Student: The target is a PTS EIIA type-2 domain-containing protein from Tetragenococcus, possibly just one domain of it. Its site combines helices, strands and loops, and the binder is an antibody Fv.

Target sequence: MKHDQLFNIYKEQNFSSKEEILTFLSKESCKYTGISNIEFKNEILKREEQGSIEIAPGVLLPHFESSSFIKSKIFILPIKPEIKEWNEEIQNVHLVIAILLKTDEDSSIKQKITQFTRKLADDDYLDRLMNAETKNNN

Starting design: VH: EVQLVQSGAEVKKPGSSVKVSCKASGGTFSDYMFSWVRQAPGQGLEWMGVIRVRYGVTNYAQKFQGRVTITADESTSTAYMELSSLRSEDTAVYYCARLFGSTYFIAYWGQGTLVTVSS VL: NFMLTQPHSVSESPGKTVTISCTRSSGSSIDNIFQWYQQRPGSAPTTVIYENTKRASGVPDRFSGSIDSSSNSASLTISGLKTEDEADYYCQSIDLLLFILVFGGGTKLTVL

The predicted pose of the binder on its target:
Amino acid sequence: MKHDQLFNIYKEQNFSSKEEILTFLSKESCKYTGISNIEFKNEILKREEQGSIEIAPGVLLPHFESSSFIKSKIFILPIKPEIKEWNEEIQNVHLVIAILLKTDEDSSIKQKITQFTRKLADDDYLDRLMNAETKNNN
Amino acid sequence: EVQLVQSGAEVKKPGSSVKVSCKASGGTFSDYMFSWVRQAPGQGLEWMGVIRVRYGVTNYAQKFQGRVTITADESTSTAYMELSSLRSEDTAVYYCARLFGSTYFIAYWGQGTLVTVSS
Amino acid sequence: NFMLTQPHSVSESPGKTVTISCTRSSGSSIDNIFQWYQQRPGSAPTTVIYENTKRASGVPDRFSGSIDSSSNSASLTISGLKTEDEADYYCQSIDLLLFILVFGGGTKLTVL
């Protein structure tokens, strides 16, 4: 686990449903960013209406920007066993990467988020990230 | 080096579908992301969507959501774009474009495929 | 989503310098990445500038890109204009989180 304030990397979590995952992320988001549970869930639903959040089979990238955040956070949430169905189009969810972006964030933090997001487009990096969830190593 | 060769021009009736192909040569096809971009006569470039070949994951512009399907066939190194429920305003040149994965810039453009929709 | 605004046309004499602007309509909290494409009549576009300032292979040094992060804008500058530079120029940006590409409306450059 890196020691900077941007990333929260979790041990593998056992959930039975999408709702349990959203509730967990909502609670963690509130704890670190100050966003309300209701606002978090509403923004995730809004994001899903804009297009798929799946970036690889069973790997989800929910994200949104809000002026309600006191700081930005990236949550890396491995899920084991996998969630069989998230919706009609997304199956076998085993990794959720949530990006919460504070409106008007500091440029150095924005650059770190940009660099991370670009790495997710790199197949080798994303494969390593998915493999790291199974090896208990960051 | 990488070349993108698209299928030939097509004339279609309103309400039908068109499927344009884009054969890529050179490099490792599964490492690529392909985007489709169209240009109506006298108009600018309009992004339609993207496919990440390794995972088969797609993302579409909201305007085309529900009408466009982008696929890839690794065995033939060919990307496809299918647009359904065609209207006259879909008359355009359709370009395939290969993205460079980490920065999403278009490294290579296909030659374009003219699709004409007329009754 | 956001829009990219470019001037509809610009013109300048051979040997002179022209700058084409590109302004993003809404601010994102993530840094912007801008690309520039050239399209001659009857031809597919070709890449001129990528990642804000980098020239694509084979693009002359007289083409340069810059950004102004405080105004959410980018510029393509062409010095020593040649008649062969007459083309349409498109800026493009990305929303890294939504995985979408957005093109500007294009700028017709005339070299008189």

How should I read the comparisons?

Tutor: All structures and outcomes here come from computation, and none is measured. Each variant is compared with the parent sequence, the best design so far. Binder residues are marked heavy or light, and unmarked ones are the target's. Numbering is sequential along each chain.

Student: Heavy Y55, in CDR-H2, packs against A56, P57, L126 and M130 and hydrogen-bonds to D127. What does heavy Y55V do?

Tutor: It scores far below the parent sequence, and no reliable complex is predicted. Valine is probably too short to span that hydrophobic patch, and it has no hydroxyl for D127.

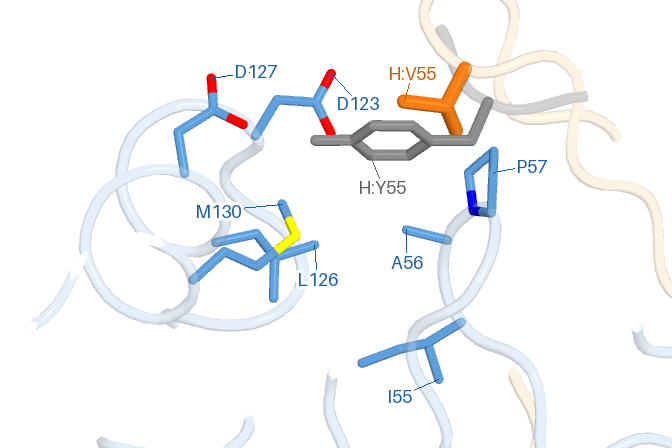
Heavy Y55V near A56, P57, L126, D127 and M130, with the old side chain gray, the new one orange and target residues blue. Dashes in these pictures mark polar contacts in a single prediction; the discussion ignores those that don't recur across predictions.

Student: Light I30, in CDR-L1, rests on L101, I113 and T114. What about light I30L?

Tutor: Predicted affinity hardly moves, so isoleucine stays. Leucine still meets L101 and I113, and its backbone hydrogen-bonds to T114. Either shape seems to fit.

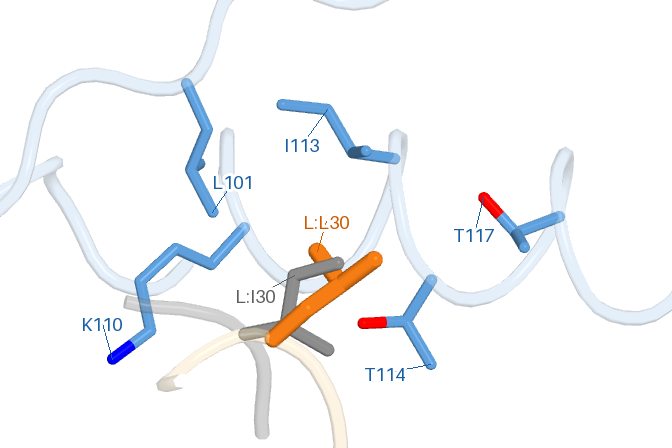
Light I30L beside L101, I113 and T114.

Student: Light L98R replaces a CDR-L3 leucine lying against R47 and Q50. How does it fare?

Tutor: It scores about level and is not kept. Arginine hydrogen-bonds to Q50 but brings positive charge near R47, and these effects may cancel.

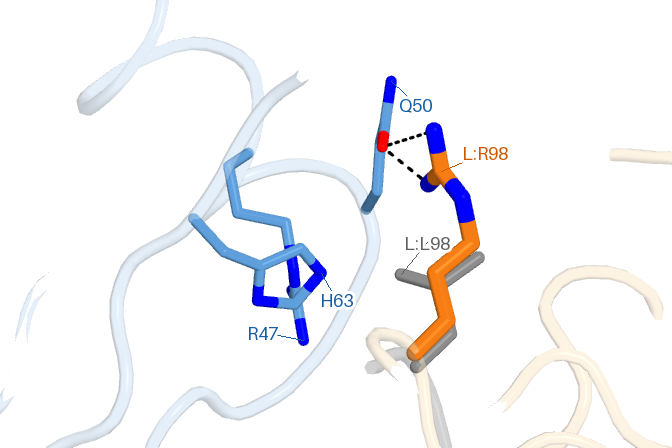
Light L98R with R47, Q50 and H63.

Student: Consider heavy R52K/heavy Y55H/light L96S. Besides the tyrosine, this changes heavy R52, which touches A121, hydrogen-bonds to the L120 and A121 backbone and forms a salt bridge with D123. Light L96 contacts T114, T117 and R118.

Tutor: Predicted affinity falls steeply, leaving no trustworthy pose. Losing the tyrosine is a plausible cause, given heavy Y55V, but the three substitutions cannot be separated here.

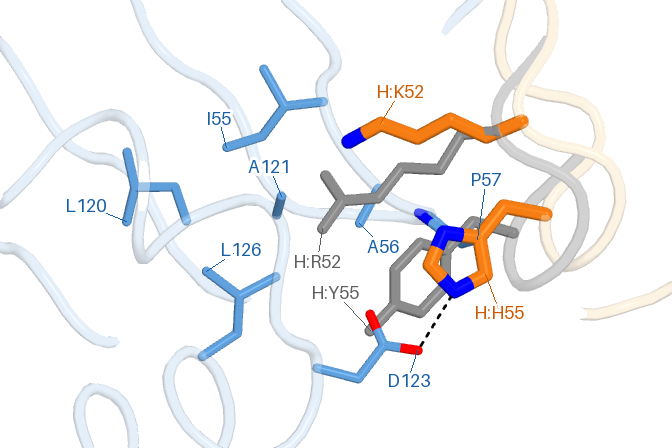
Heavy Y55H and heavy R52K near A56, P57, A121 and D123.

Student: And heavy M33L/R52K/Y55V? Heavy M33, in CDR-H1, only grazes A121.

Tutor: That is far inferior by the score, again without a dependable pose. Heavy Y55V does comparable damage alone, so this says little about its companions.

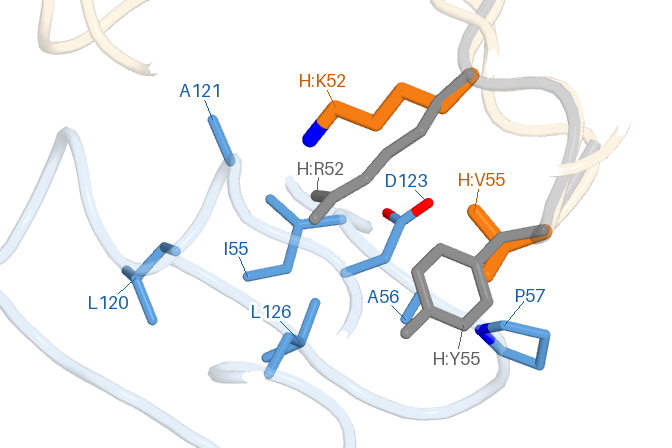
Heavy Y55V and heavy R52K, laid onto the earlier design's pose, near A56, P57, A121 and D123.

Student: What of heavy S30R/heavy Y55F/light L97I? Heavy S30 brushes D123, while light L97 lies against H63 and hydrogen-bonds to it through its own backbone.

Tutor: It scores below the parent sequence. Phenylalanine covers the tyrosine's patch but cannot hydrogen-bond to D127. Light I97 touches L61, H63, I99 and T117 without the backbone bond, and heavy R30 finds no stable partner. The salt bridge from heavy R54 to D123 also goes. The lost polar contacts may outweigh the added packing, though no single substitution can be blamed.

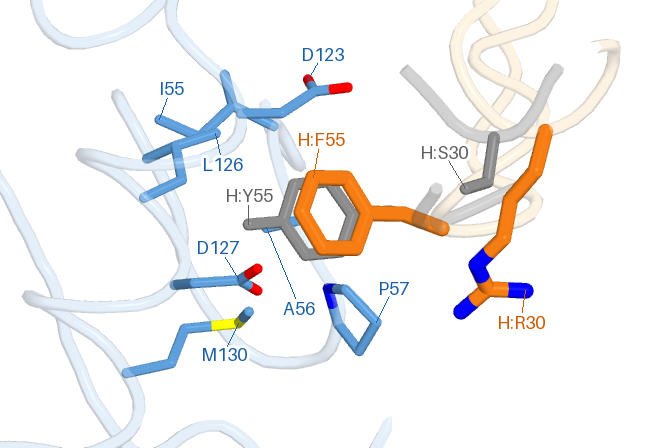
Heavy Y55F and heavy S30R with P57, D123, L126 and D127.

Student: Heavy D31 sits near D123, another negative charge. What happens with heavy D31P?

Tutor: The score is essentially unchanged, so aspartate remains. Proline removes the repulsion and scarcely reaches D123, suggesting that this pairing of charges costs little.

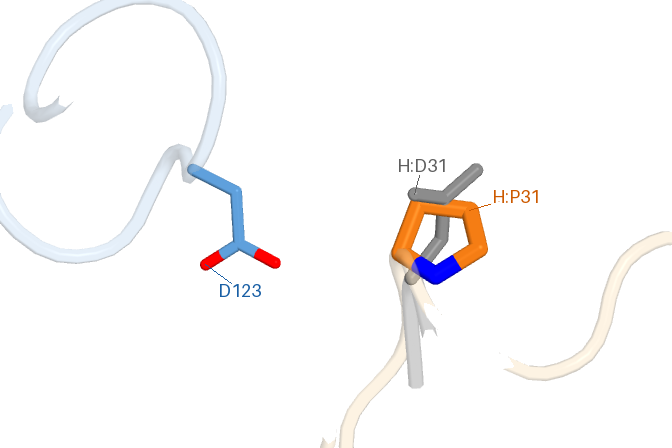
Heavy D31P beside D123.

Student: Heavy R54 leans on D123 and forms salt bridges with D123, D124 and D127. How does heavy R54H compare?

Tutor: Predicted affinity rises, and this becomes the parent sequence. Histidine stays against D123 and hydrogen-bonds to D127, while heavy Y55 gains a hydrogen bond to the D123 backbone. Exposed salt bridges often contribute little because water competes for the charges, and the compact ring may let the neighboring tyrosine settle better.

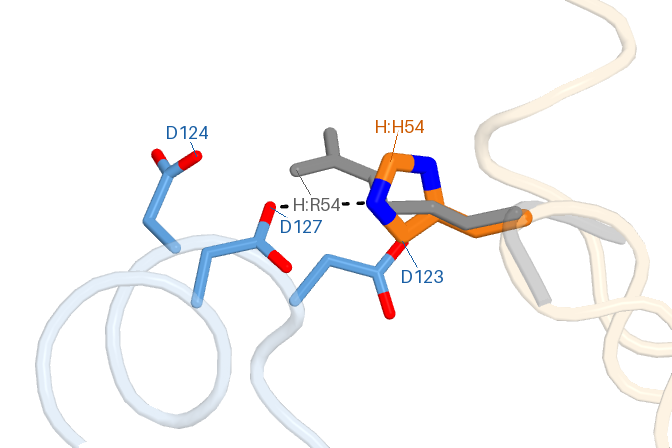
Heavy R54H facing D123, D124 and D127.

Student: In this parent sequence, heavy M33 contacts A121 and heavy S102, in CDR-H3, contacts R118. What does heavy M33V/Y55W/S102G give?

Tutor: A large fall in predicted affinity. Tryptophan occupies the tyrosine's patch and hydrogen-bonds to D123, but neither it nor heavy H54 bonds to D127. Valine has no lasting contact, and glycine only skims R118 and A121. The bulkier ring may disturb the arrangement around D127, although the other substitutions could contribute.

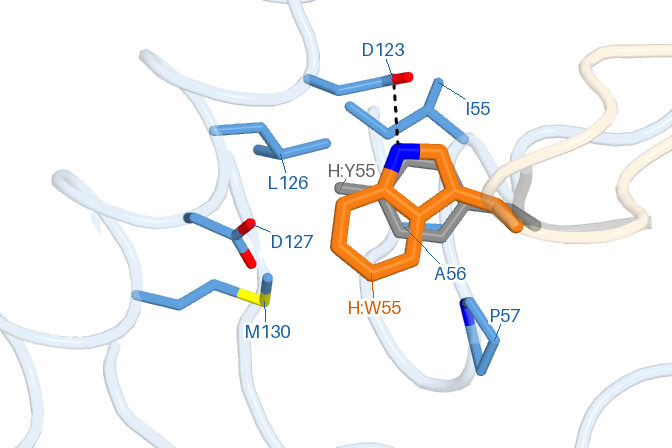
Heavy Y55W among A56, P57, D123, L126, D127 and M130.

Student: How about heavy R52K/N59Q/Y104L? Heavy R52 holds L120, A121 and D123, heavy N59 hydrogen-bonds to the S52 backbone, and heavy Y104 rests on A121.

Tutor: It roughly ties with the parent sequence and is not adopted. Lysine keeps the D123 salt bridge and the A121 backbone bond, glutamine keeps the S52 bond and touches G51, and leucine makes no consistent contact. Lysine thus looks tolerable, at least in this company, which points away from it as the cause of the earlier falls.

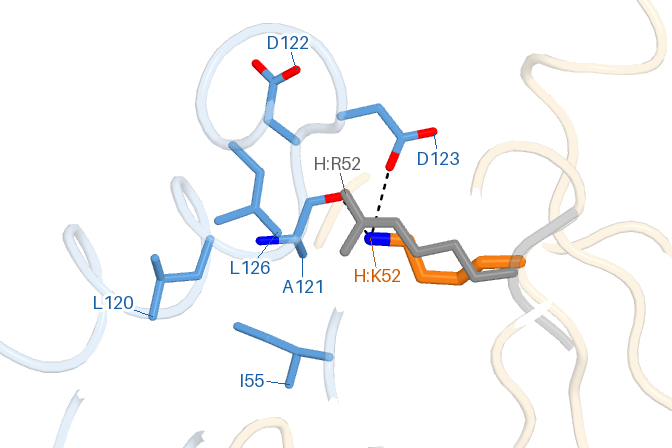
Heavy R52K with L120, A121 and D123.

Student: Light F99, in CDR-L3, has no persistent contact with the target. What does light F99R do?

Tutor: It is superior by the score and is carried forward. Arginine hydrogen-bonds to the backbone of S52 and E54 and lies against I55. Engaging this loop apparently outweighs the nearby positive charge of R47.

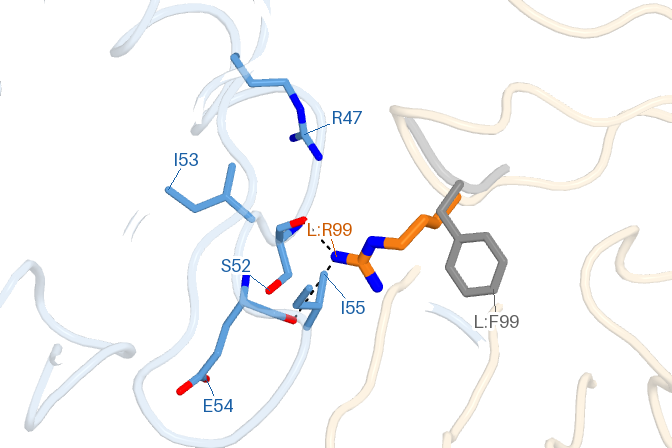
Light F99R near R47, S52, E54 and I55.

Student: What about heavy S102G alone, replacing the serine against R118?

Tutor: There is no clear change, and serine stays. Glycine makes only glancing contact with R118 and A121, so the serine's packing seems dispensable.

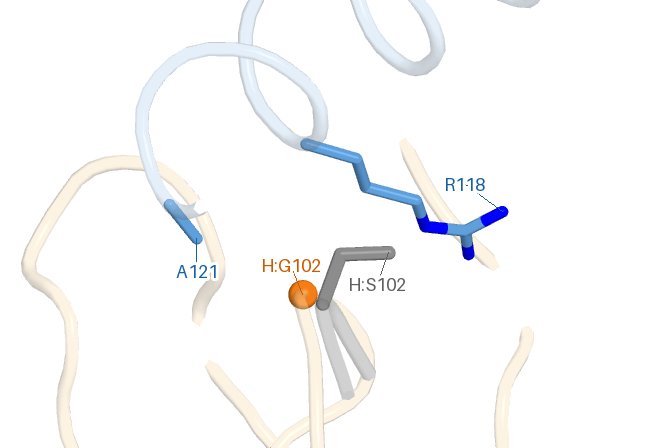
Heavy S102G beside R118 and A121.

Student: Heavy Y104 now just brushes A121. How does heavy Y104V score?

Tutor: About the same, so the parent sequence stands. Valine brushes A121 too, and the aromatic ring appears to add little here.

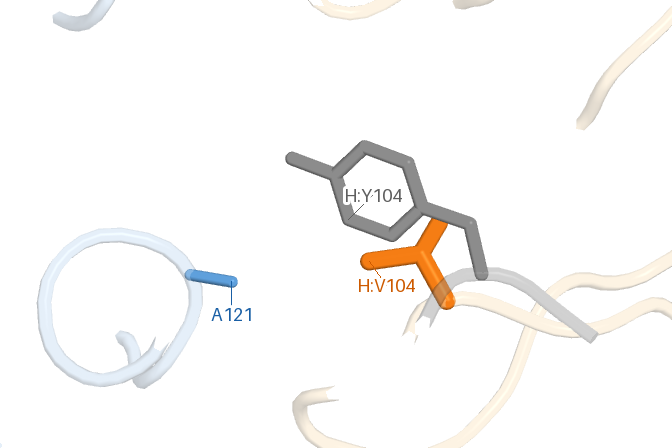
Heavy Y104V beside A121.

Student: Light I30 contacts L101, I113 and T114, now with a backbone hydrogen bond to T114. What follows from light I30T?

Tutor: Predicted affinity holds steady, and isoleucine is retained. Threonine keeps only the T114 packing, and light D31 loses a salt bridge with R118. Neighbors may compensate: the light S28 backbone bonds to K110, while light S29 bonds to E65 and touches L101.

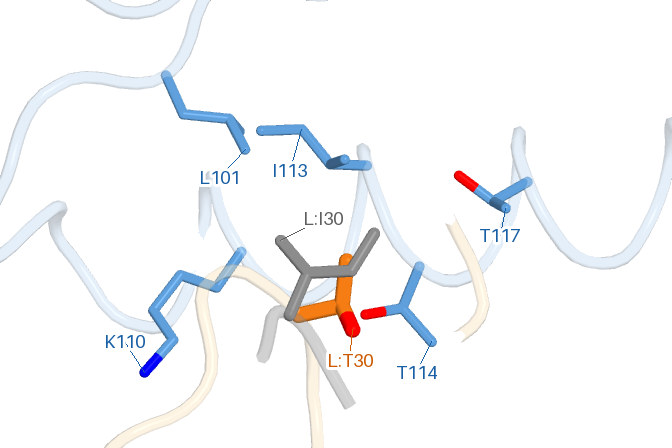
Light I30T with L101, K110, I113 and T114.

Student: And heavy G101K/heavy S102G/light L98M? Heavy G101 has no regular partner, heavy S102 meets R118, and light L98 lies against R47, Q50 and H63.

Tutor: It scores above the parent sequence and replaces it. Methionine keeps the leucine's partners, lysine has no settled contact, and glycine grazes R118, A121 and D122. Elsewhere, heavy M33 and heavy Y104 gain packing against A121 and light S29 bonds to E65, while heavy N59 and heavy Q62 lose hydrogen bonds to the target's backbone. These contacts do not clearly explain the gain. Heavy S102G is neutral alone, and neither other substitution is isolated.

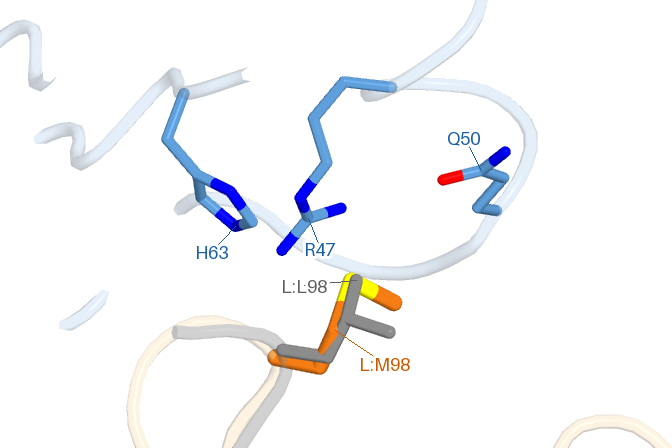
Light L98M against R47, Q50 and H63.

Student: Which design is best overall?

Tutor: That one, combining heavy R54H/G101K/S102G with light L98M/F99R. It scores far above the start, and its interface is predicted with confidence.

Final design: VH: EVQLVQSGAEVKKPGSSVKVSCKASGGTFSDYMFSWVRQAPGQGLEWMGVIRVHYGVTNYAQKFQGRVTITADESTSTAYMELSSLRSEDTAVYYCARLFKGTYFIAYWGQGTLVTVSS VL: NFMLTQPHSVSESPGKTVTISCTRSSGSSIDNIFQWYQQRPGSAPTTVIYENTKRASGVPDRFSGSIDSSSNSASLTISGLKTEDEADYYCQSIDLLMRILVFGGGTKLTVL

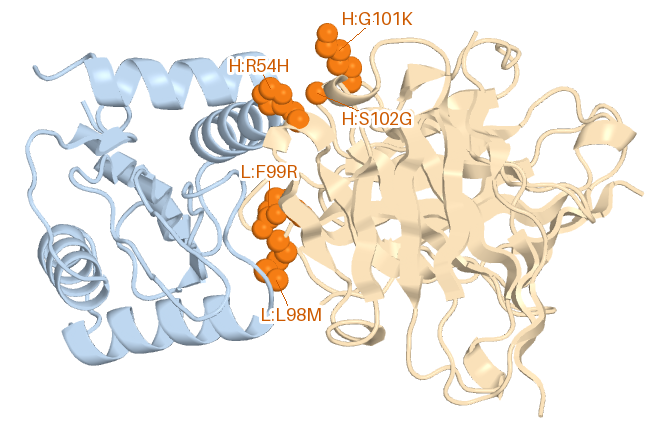
The whole final complex, with the target pale blue, the binder pale orange and side chains that differ from the start as orange spheres.

Student: So what does this target want from a binder?

Tutor: The predictions chiefly favor tyrosine at heavy 55, with its ring on A56, P57, L126 and M130 and its hydroxyl at D127. Beside it, they prefer histidine to arginine at heavy 54. A positive side chain at heavy 52 pairs with D123 and the nearby backbone, and hydrophobic heavy V57 covers I55 and A56.

On the light chain, they favor arginine at light 99, reaching the loop backbone around S52. Nonpolar side chains at light 96 to 98 cover R118, H63, R47 and Q50, with light L97 also bonding to H63 through its backbone. Light 30 and heavy 31, 102 and 104 tolerate the single substitutions tried.

The main thing to avoid is replacing heavy Y55. Every variant lacking it has lower predicted affinity, even with another aromatic ring there, although only valine is examined alone.